# Shaping a minibinder against a MazG catalytic core

The target is a bacterial protein containing the putative catalytic core domain of the NTP pyrophosphohydrolase MazG. Its binding site is a largely hydrophobic helical surface with a short loop at one edge.

Target sequence: MNSFDEVVDDRIEKIRSVLQKKAVEYSGNGDRFHNFNVAARIVGSTPEKALQGMMLKHLVSVFDLVEWAQTGDERLSEPMIDEKIGDLINYLILLEAMLKQRVSTNET

Starting binder, 80 residues: NEEEEFVEELIEILKEHGEDELAEAMEELWEFAKAHGLSFQTFMVMFLIVLMEESDDEEFIELIADKIKEFFEEEKNEDN

The two are predicted to dock like this:
């Protein structure tokens, strides 16, 4: 049985592990910014809008976990919870970085 | 409508390229976008991001990106 404190500690460690162990993954996240920028230019939008759409998709996936809890669906498992929640957290971190970059560039 | 026909065209191109799983994912993404009121522009950006993440074929990605760019350029000209 996972206590609330254990869940928090585990999630913080997962984030730290990604940040500390794999600079290549952060370069891959930088590649993900590149894809958002390229795609936005093609359609005449902004990278923040592109990320918003992808984040909504991940948010709905998290809502699926909630639905599975109500229905007793066997797909609700610790690995699935880790994956879906982690994906959404990842997008929130990307969005925070993207928005902060915009504000830093636009300072006058 | 014009947007639906364009999406069907892109999905058919994916299937012809042998990307049946990606085509199915794109159909699901299109239905998601309609169900949640996402703009066509937002959907197409999502489509492009998924394509760029899932395909290793840079020439194919450029082909699709060019068709999408042409679609949005044609809309601009009609509005002018």
């Amino acid at each position: 049985m996972n206590s609330f404190d254990e869940v928090v500690d585990d999630r913080i460690e997962k984030i730290r592990s990604v940040l500390q162990k794999k600079a290549v993954e952060y370069s891959g996240n930088g590649d993900r910014f590149h894809n958002f920028n390229v795609a936005a230019r093609i359609v005449g939008s902004t990278p923040e809008k592109a990320l918003q759409g992808m984040m909504l998709k991940h948010l709905v996936s998290v809502f699926d976990l909630v639905e599975w809890a109500q229905t007793g669906d066997e797909r609700l498992s610790e690995p699935m919870i880790d994956e879906k929640i982690g994906d959404l957290i990842n997008y929130l971190i990307l969005l925070e970085a993207m928005l902060k970059q915009r504000v830093s560039t636009n300072e006058t | 409508n014009e947007e639906e026909e364009f999406v069907e065209e892109l999905i058919e191109i994916l299937k012809e390229h042998g990307e049946d799983e990606l085509a199915e994912a794109m159909e699901e993404l299109w239905e998601f976008a309609k169900a949640h009121g996402l703009s066509f522009q937002t959907f197409m950006v999502m489509f492009l991001i998924v394509l760029m993440e899932e395909s290793d074929d840079e020439e194919f990605i450029e082909l699709i990106a060019d068709k999408i760019k042409e679609f949005f350029e044609e809309e601009k000209n009609e509005d002018n």

On the target, small A39, A50 and G53 lie among the larger nonpolar F36, I42, V43, M54, L56 and V60, with charged R32, K49 and K57 nearby. The binder's third helix covers most of this surface, flanked by helices 2 and 4.

All structures and outcomes here are computer predictions, untested by experiment. Each round mutates the running best, initially the starting binder. Residues belong to the binder unless marked as the target's.

## Round 1: L29I, F32I, M46V

In helix 2, L29 touches target K57, and F32 touches target L56, K57 and V60. In helix 3, M46 covers target G53 and M54. The mutations are predicted to be harmful. No reliable pose emerges; all three introduce β-branched side chains, which may suit these helices poorly.

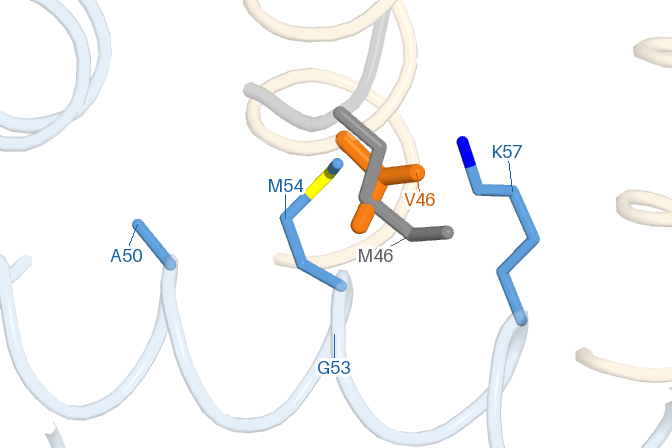
M46V beside target G53, M54 and K57, with the old side chain gray, the new one orange and target residues blue. Dashes in these pictures mark polar contacts in a single prediction; the text counts only contacts that most of the models share.

## Round 2: M46F, K69L

M46 lies over target G53 and M54, while K69 in helix 4 grazes target I42. The calculation strongly disfavors the pair and cannot place the binder with confidence. A rigid ring may fit badly where methionine can bend.

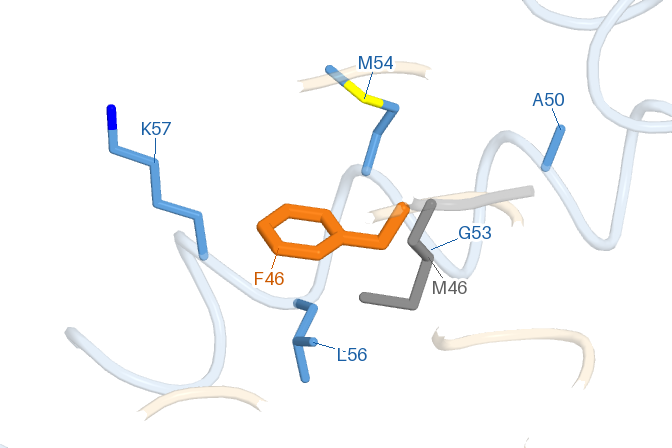
M46F near target G53, M54 and K57.

## Round 3: Q41N, M46F

The same M46 mutation now accompanies a shortening of Q41 in helix 3, which hydrogen-bonds to the backbone of target V43 and G44. This combination is predicted to be very harmful, and the pose is uncertain. Phenylalanine is the common suspect, although asparagine may also fall short of the backbone.

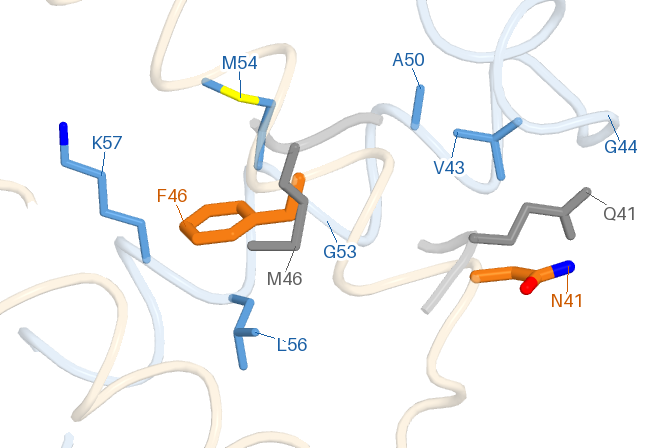
M46F and Q41N with target V43, G44, G53 and M54.

## Round 4: T42Q, M46L

T42 in helix 3 brushes target K49 and G53, one turn from M46 on target G53 and M54. The calculation disfavors the change. With no dependable pose, one can only suggest that branched leucine is an imperfect substitute for methionine.

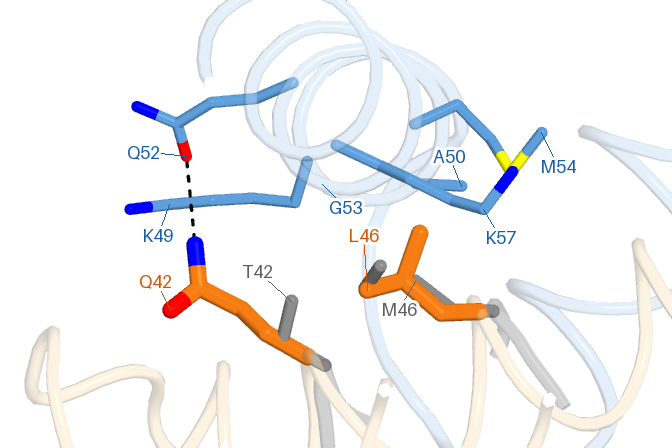
M46L and T42Q with target K49, G53 and M54.

## Round 5: M52Q, K69H, F72M

M52 in helix 3 rests on target N35 and A39. In helix 4, K69 grazes target I42 and F72 covers target V43. The set is predicted to be very harmful. Its contacts are unresolved, but a polar amide and a lost ring could both weaken hydrophobic packing.

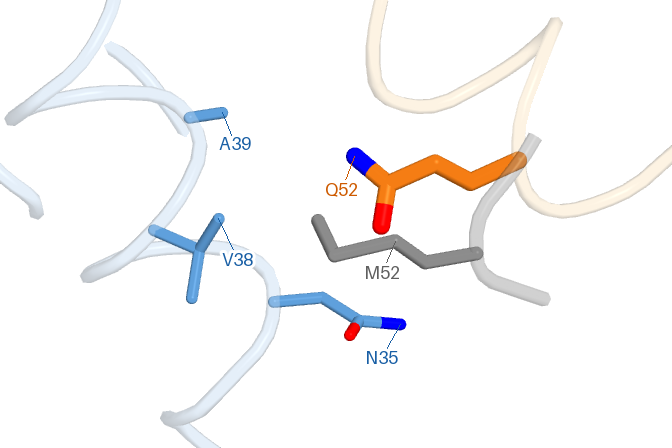
M52Q beside target N35, V38 and A39.

## Round 6: E2F, K69H

E2 in helix 1 has no lasting target contact, and K69 only just reaches target I42. The pair is predicted to be helpful and becomes the running best. H69 hydrogen-bonds to the backbone of target I42, and M46 adds contact with target K57. Histidine plausibly anchors helix 4, though its effect is not separated from that of F2, which stays off the interface.

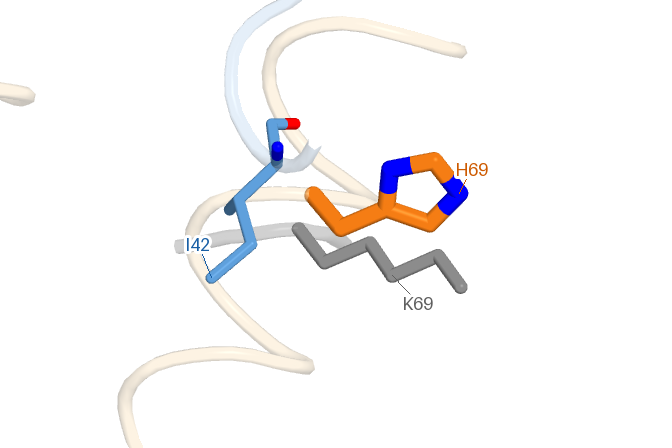
K69H next to target I42.

## Round 7: I11A, T42D, N77R

I11 in helix 1 and N77 in helix 4 make no steady target contact; T42 lightly meets target K49 and G53. The calculation favors the trio, which is carried forward. D42 only grazes target K49, and the other two remain out of contact. Charge attraction may contribute, but the contacts do not explain the gain.

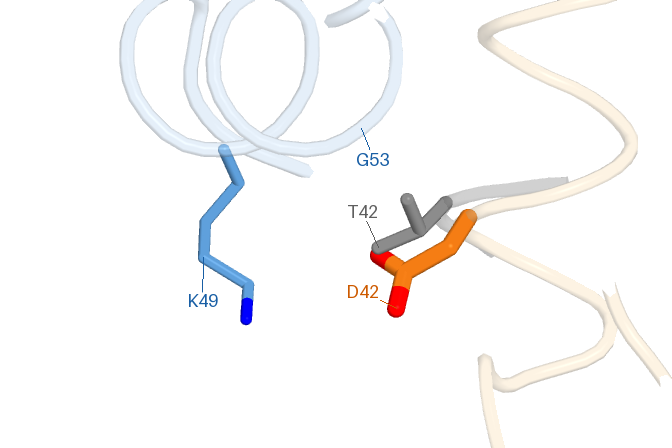
T42D near target K49 and G53.

## Round 8: F32Y, V45I, I68V

F32 covers target L56, K57 and V60. V45 in helix 3 sits against target A39, V43 and A50, and I68 in helix 4 against target I42. These mutations are strongly disfavored by the calculation. Y32 hydrogen-bonds to the backbone of target K57 but leaves target L56, I45 loses target A39, and V68 keeps its partner. Q41 also loses its bond to target G44, suggesting that added bulk shifts helix 3.

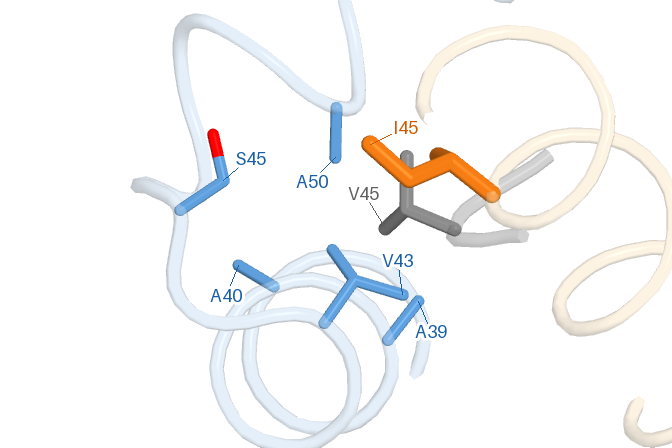
V45I among target A39, V43 and A50.

## Round 9: Q41I, V45Y

Q41 holds the backbone of target V43 and G44, and V45 meets target A39, V43 and A50. Replacing both is predicted to be very harmful. I41, unable to form side-chain hydrogen bonds, hardly reaches target V43. Y45 extends to target K49, while F32 loses target L56 and M46 loses target G53, as though the ring displaces the binder.

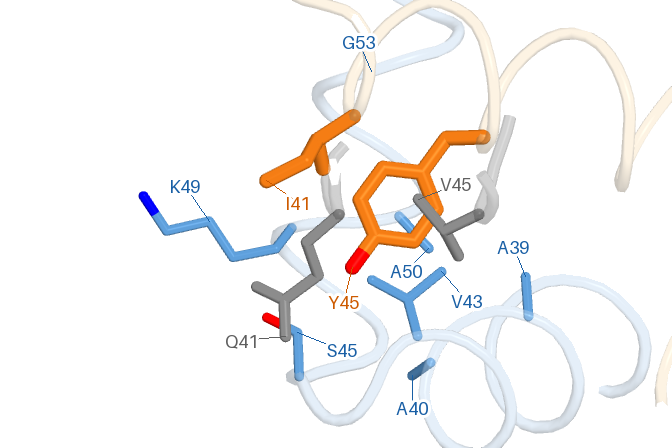
V45Y and Q41I with target A39, V43, K49 and A50.

## Round 10: L29V, V45I

L29 leans on target K57, and V45 on target A39, V43 and A50. The calculation disfavors this pair. V29 loses steady contact and I45 again gives up target A39. Valine may be too short at one position and isoleucine too large at the other.

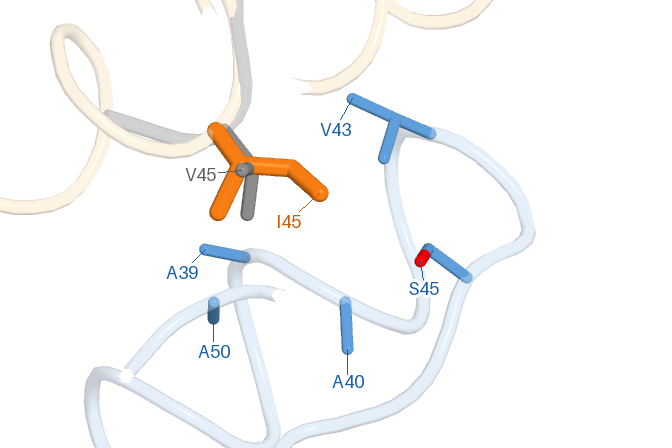
V45I beside target A39, V43 and A50.

## Round 11: Q41G, I68M

Q41 bonds to the backbone of target V43 and G44, while I68 presses on target I42. The mutations are predicted to be very harmful, leaving no trustworthy pose. Glycine removes the bonding side chain and probably loosens the helix too.

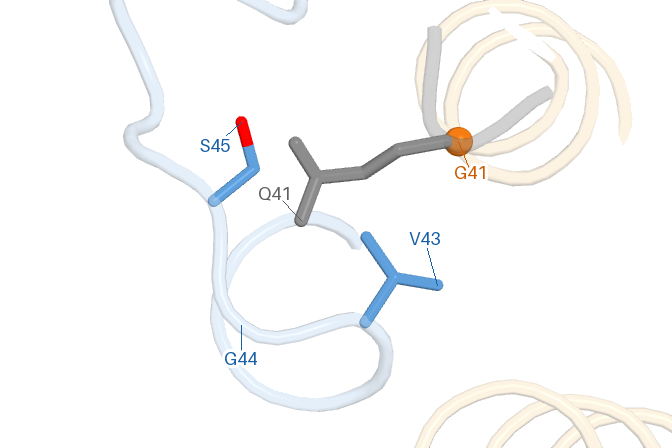
Q41G near target V43, G44 and S45.

## Round 12: V45L, M46S, E53W

Along helix 3, V45 touches target A39, V43 and A50, M46 covers target G53 and M54, and E53 forms a salt bridge with target R32. The calculation disfavors the set. L45 adds target K49, S46 hydrogen-bonds to the backbone of target G53, and W53 lies against target R32 and M54. These contacts may not repay the loss of methionine's broad nonpolar coverage.

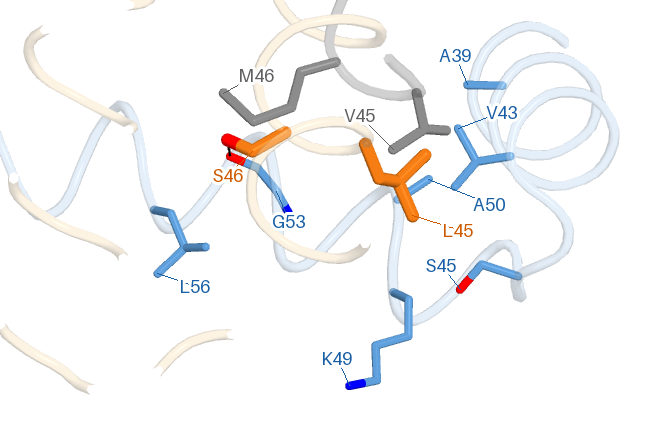
V45L and M46S with target V43, K49, A50 and G53.

## Round 13: M52Q, I68V

In the running best, M52 touches target N35, V38 and A39, and I68 touches target I42. The change is predicted to be harmful. Binder Q52 bonds to the backbone of target N35 but leaves target A39; V68 retains its contact, and Q41 loses target G44 and S45. Reduced hydrophobic surface is a plausible cost.

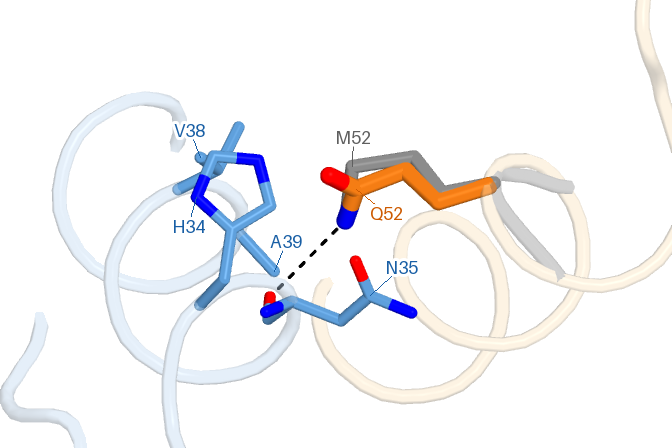
M52Q among target N35, V38 and A39.

## Round 14: L29K, E53A

L29 rests on target K57, and E53 pairs with target R32. The calculation strongly disfavors these mutations and yields no reliable pose. K29 may repel target K57, while alanine cannot form the salt bridge.

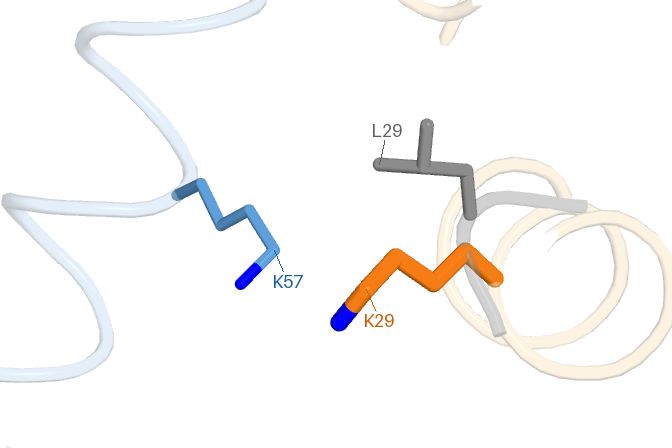
L29K near target K57, with the variant laid onto the earlier design's pose.

## Round 15: Q41R, E53R

Q41 bonds to the backbone of target V43 and G44, and E53 to the side chain of target R32. The two arginines are predicted to be harmless but offer no clear gain, so the running best stays. R41 keeps the bond to target V43, and R53 hydrogen-bonds to target Y91. The salt bridge thus appears replaceable, and another long hydrogen-bond donor seems acceptable at position 41.

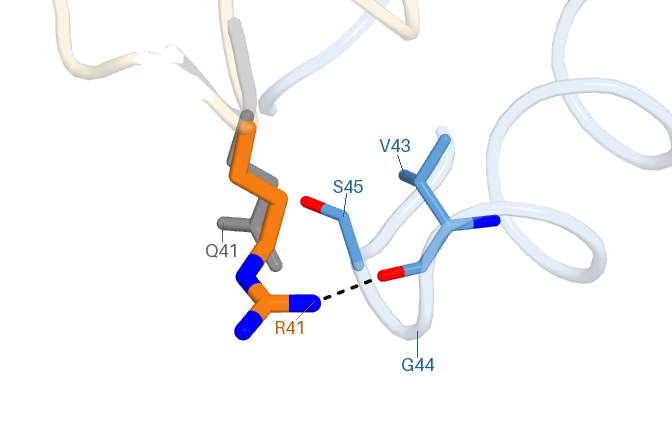
Q41R beside target V43, G44 and S45.

## Round 16: D42Q, M52Y

D42 grazes target K49, and M52 covers target N35, V38 and A39. This pair is predicted to be harmful. Q42 hydrogen-bonds to target Q52 and the backbone of target K49, yet Y52 leaves target A39 and I49 leaves target M54. Lost negative charge or disturbed packing may outweigh the new bonds.

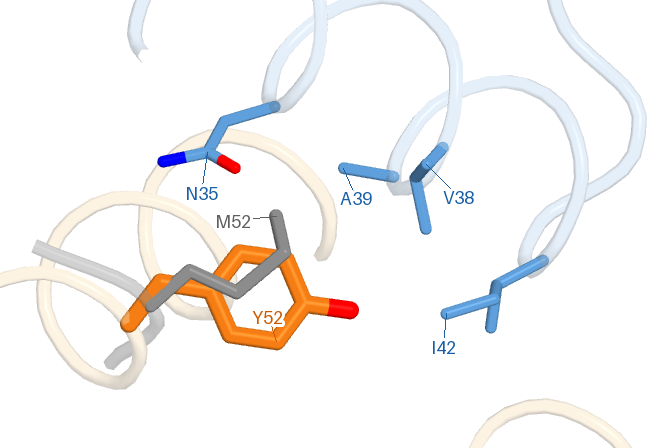
M52Y with target N35, V38, A39 and I42.

## Round 17: L38M, D42E, A65M

Loop residue L38 touches target L56, D42 brushes target K49, and A65 in helix 4 meets target I42. The calculation neither favors nor disfavors the set, and it is not kept. M38 adds target G53, M65 stays on target I42, and E42 has no steady contact. Q41 loses target G44 and S45, perhaps offsetting the extra packing.

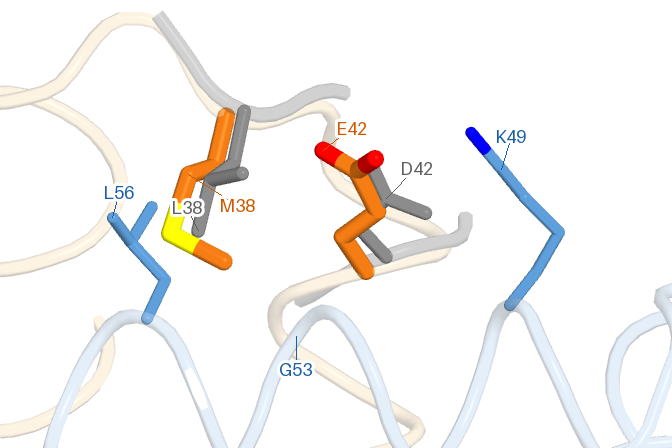
L38M and D42E near target K49, G53 and L56.

## Round 18: V45A, E53Q

V45 contacts target A39, V43 and A50, while E53 pairs with target R32. The mutations are predicted to be helpful and are both kept. A45 retains target V43 and A50, Q53 lightly touches target N35, M54 and Y91, and D42 now forms a salt bridge with target K49. Alanine may let helix 3 settle more comfortably, although neither mutation is tested alone.

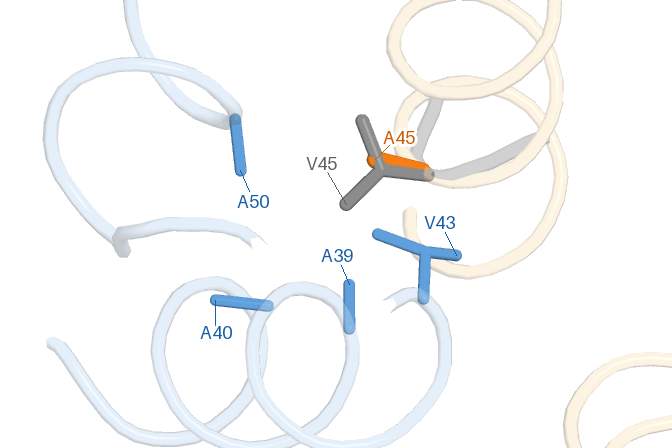
V45A among target A39, V43 and A50.

## What this target wants from a binder

The overall best design carries E2F, I11A, T42D, V45A, E53Q, K69H and N77R. The calculation strongly favors it over the start and models its interface with confidence.

Final sequence: NFEEEFVEELAEILKEHGEDELAEAMEELWEFAKAHGLSFQDFMAMFLIVLMQESDDEEFIELIADKIHEFFEEEKREDN

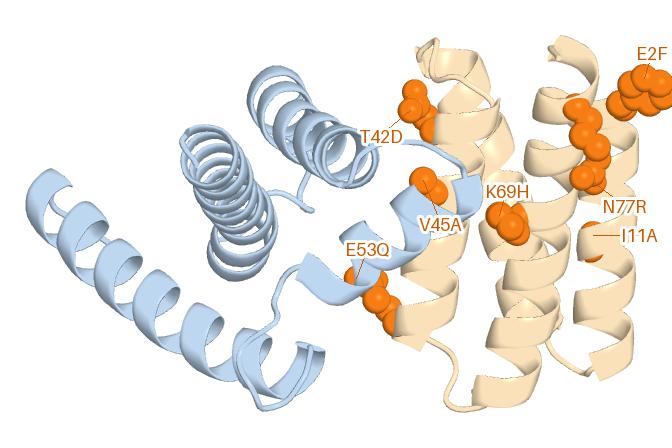
The final complex, with the target pale blue, the binder pale orange and side chains that differ from the start as orange spheres.

The predictions favor a nonpolar face on helix 3: M46 over target G53, M54 and K57, L48 on target A39 and I42, I49 on target F36, A39, A50 and M54, and M52 on target N35 and V38. Flexible methionine seems to suit positions 46 and 52, since every variant replacing either is disfavored. Position 45 appears to need a small side chain, as all variants with isoleucine, leucine or tyrosine there fare worse.

At the polar edge, the predictions favor a long donor at position 41, glutamine or arginine, for the backbone of target V43, and an acidic residue at 42 near target K49. Position 53 need not be acidic. On the flanks, they favor keeping L29, F32, H36 and L38 against the patch of target L56, K57 and V60, and I68, H69 and F72 around target I42 and V43.

Because every round combines mutations, these preferences remain inferences. Together they advise against crowding position 45, shortening position 41 or making it nonpolar, placing lysine opposite target K57, and trading hydrophobic packing for an extra hydrogen bond.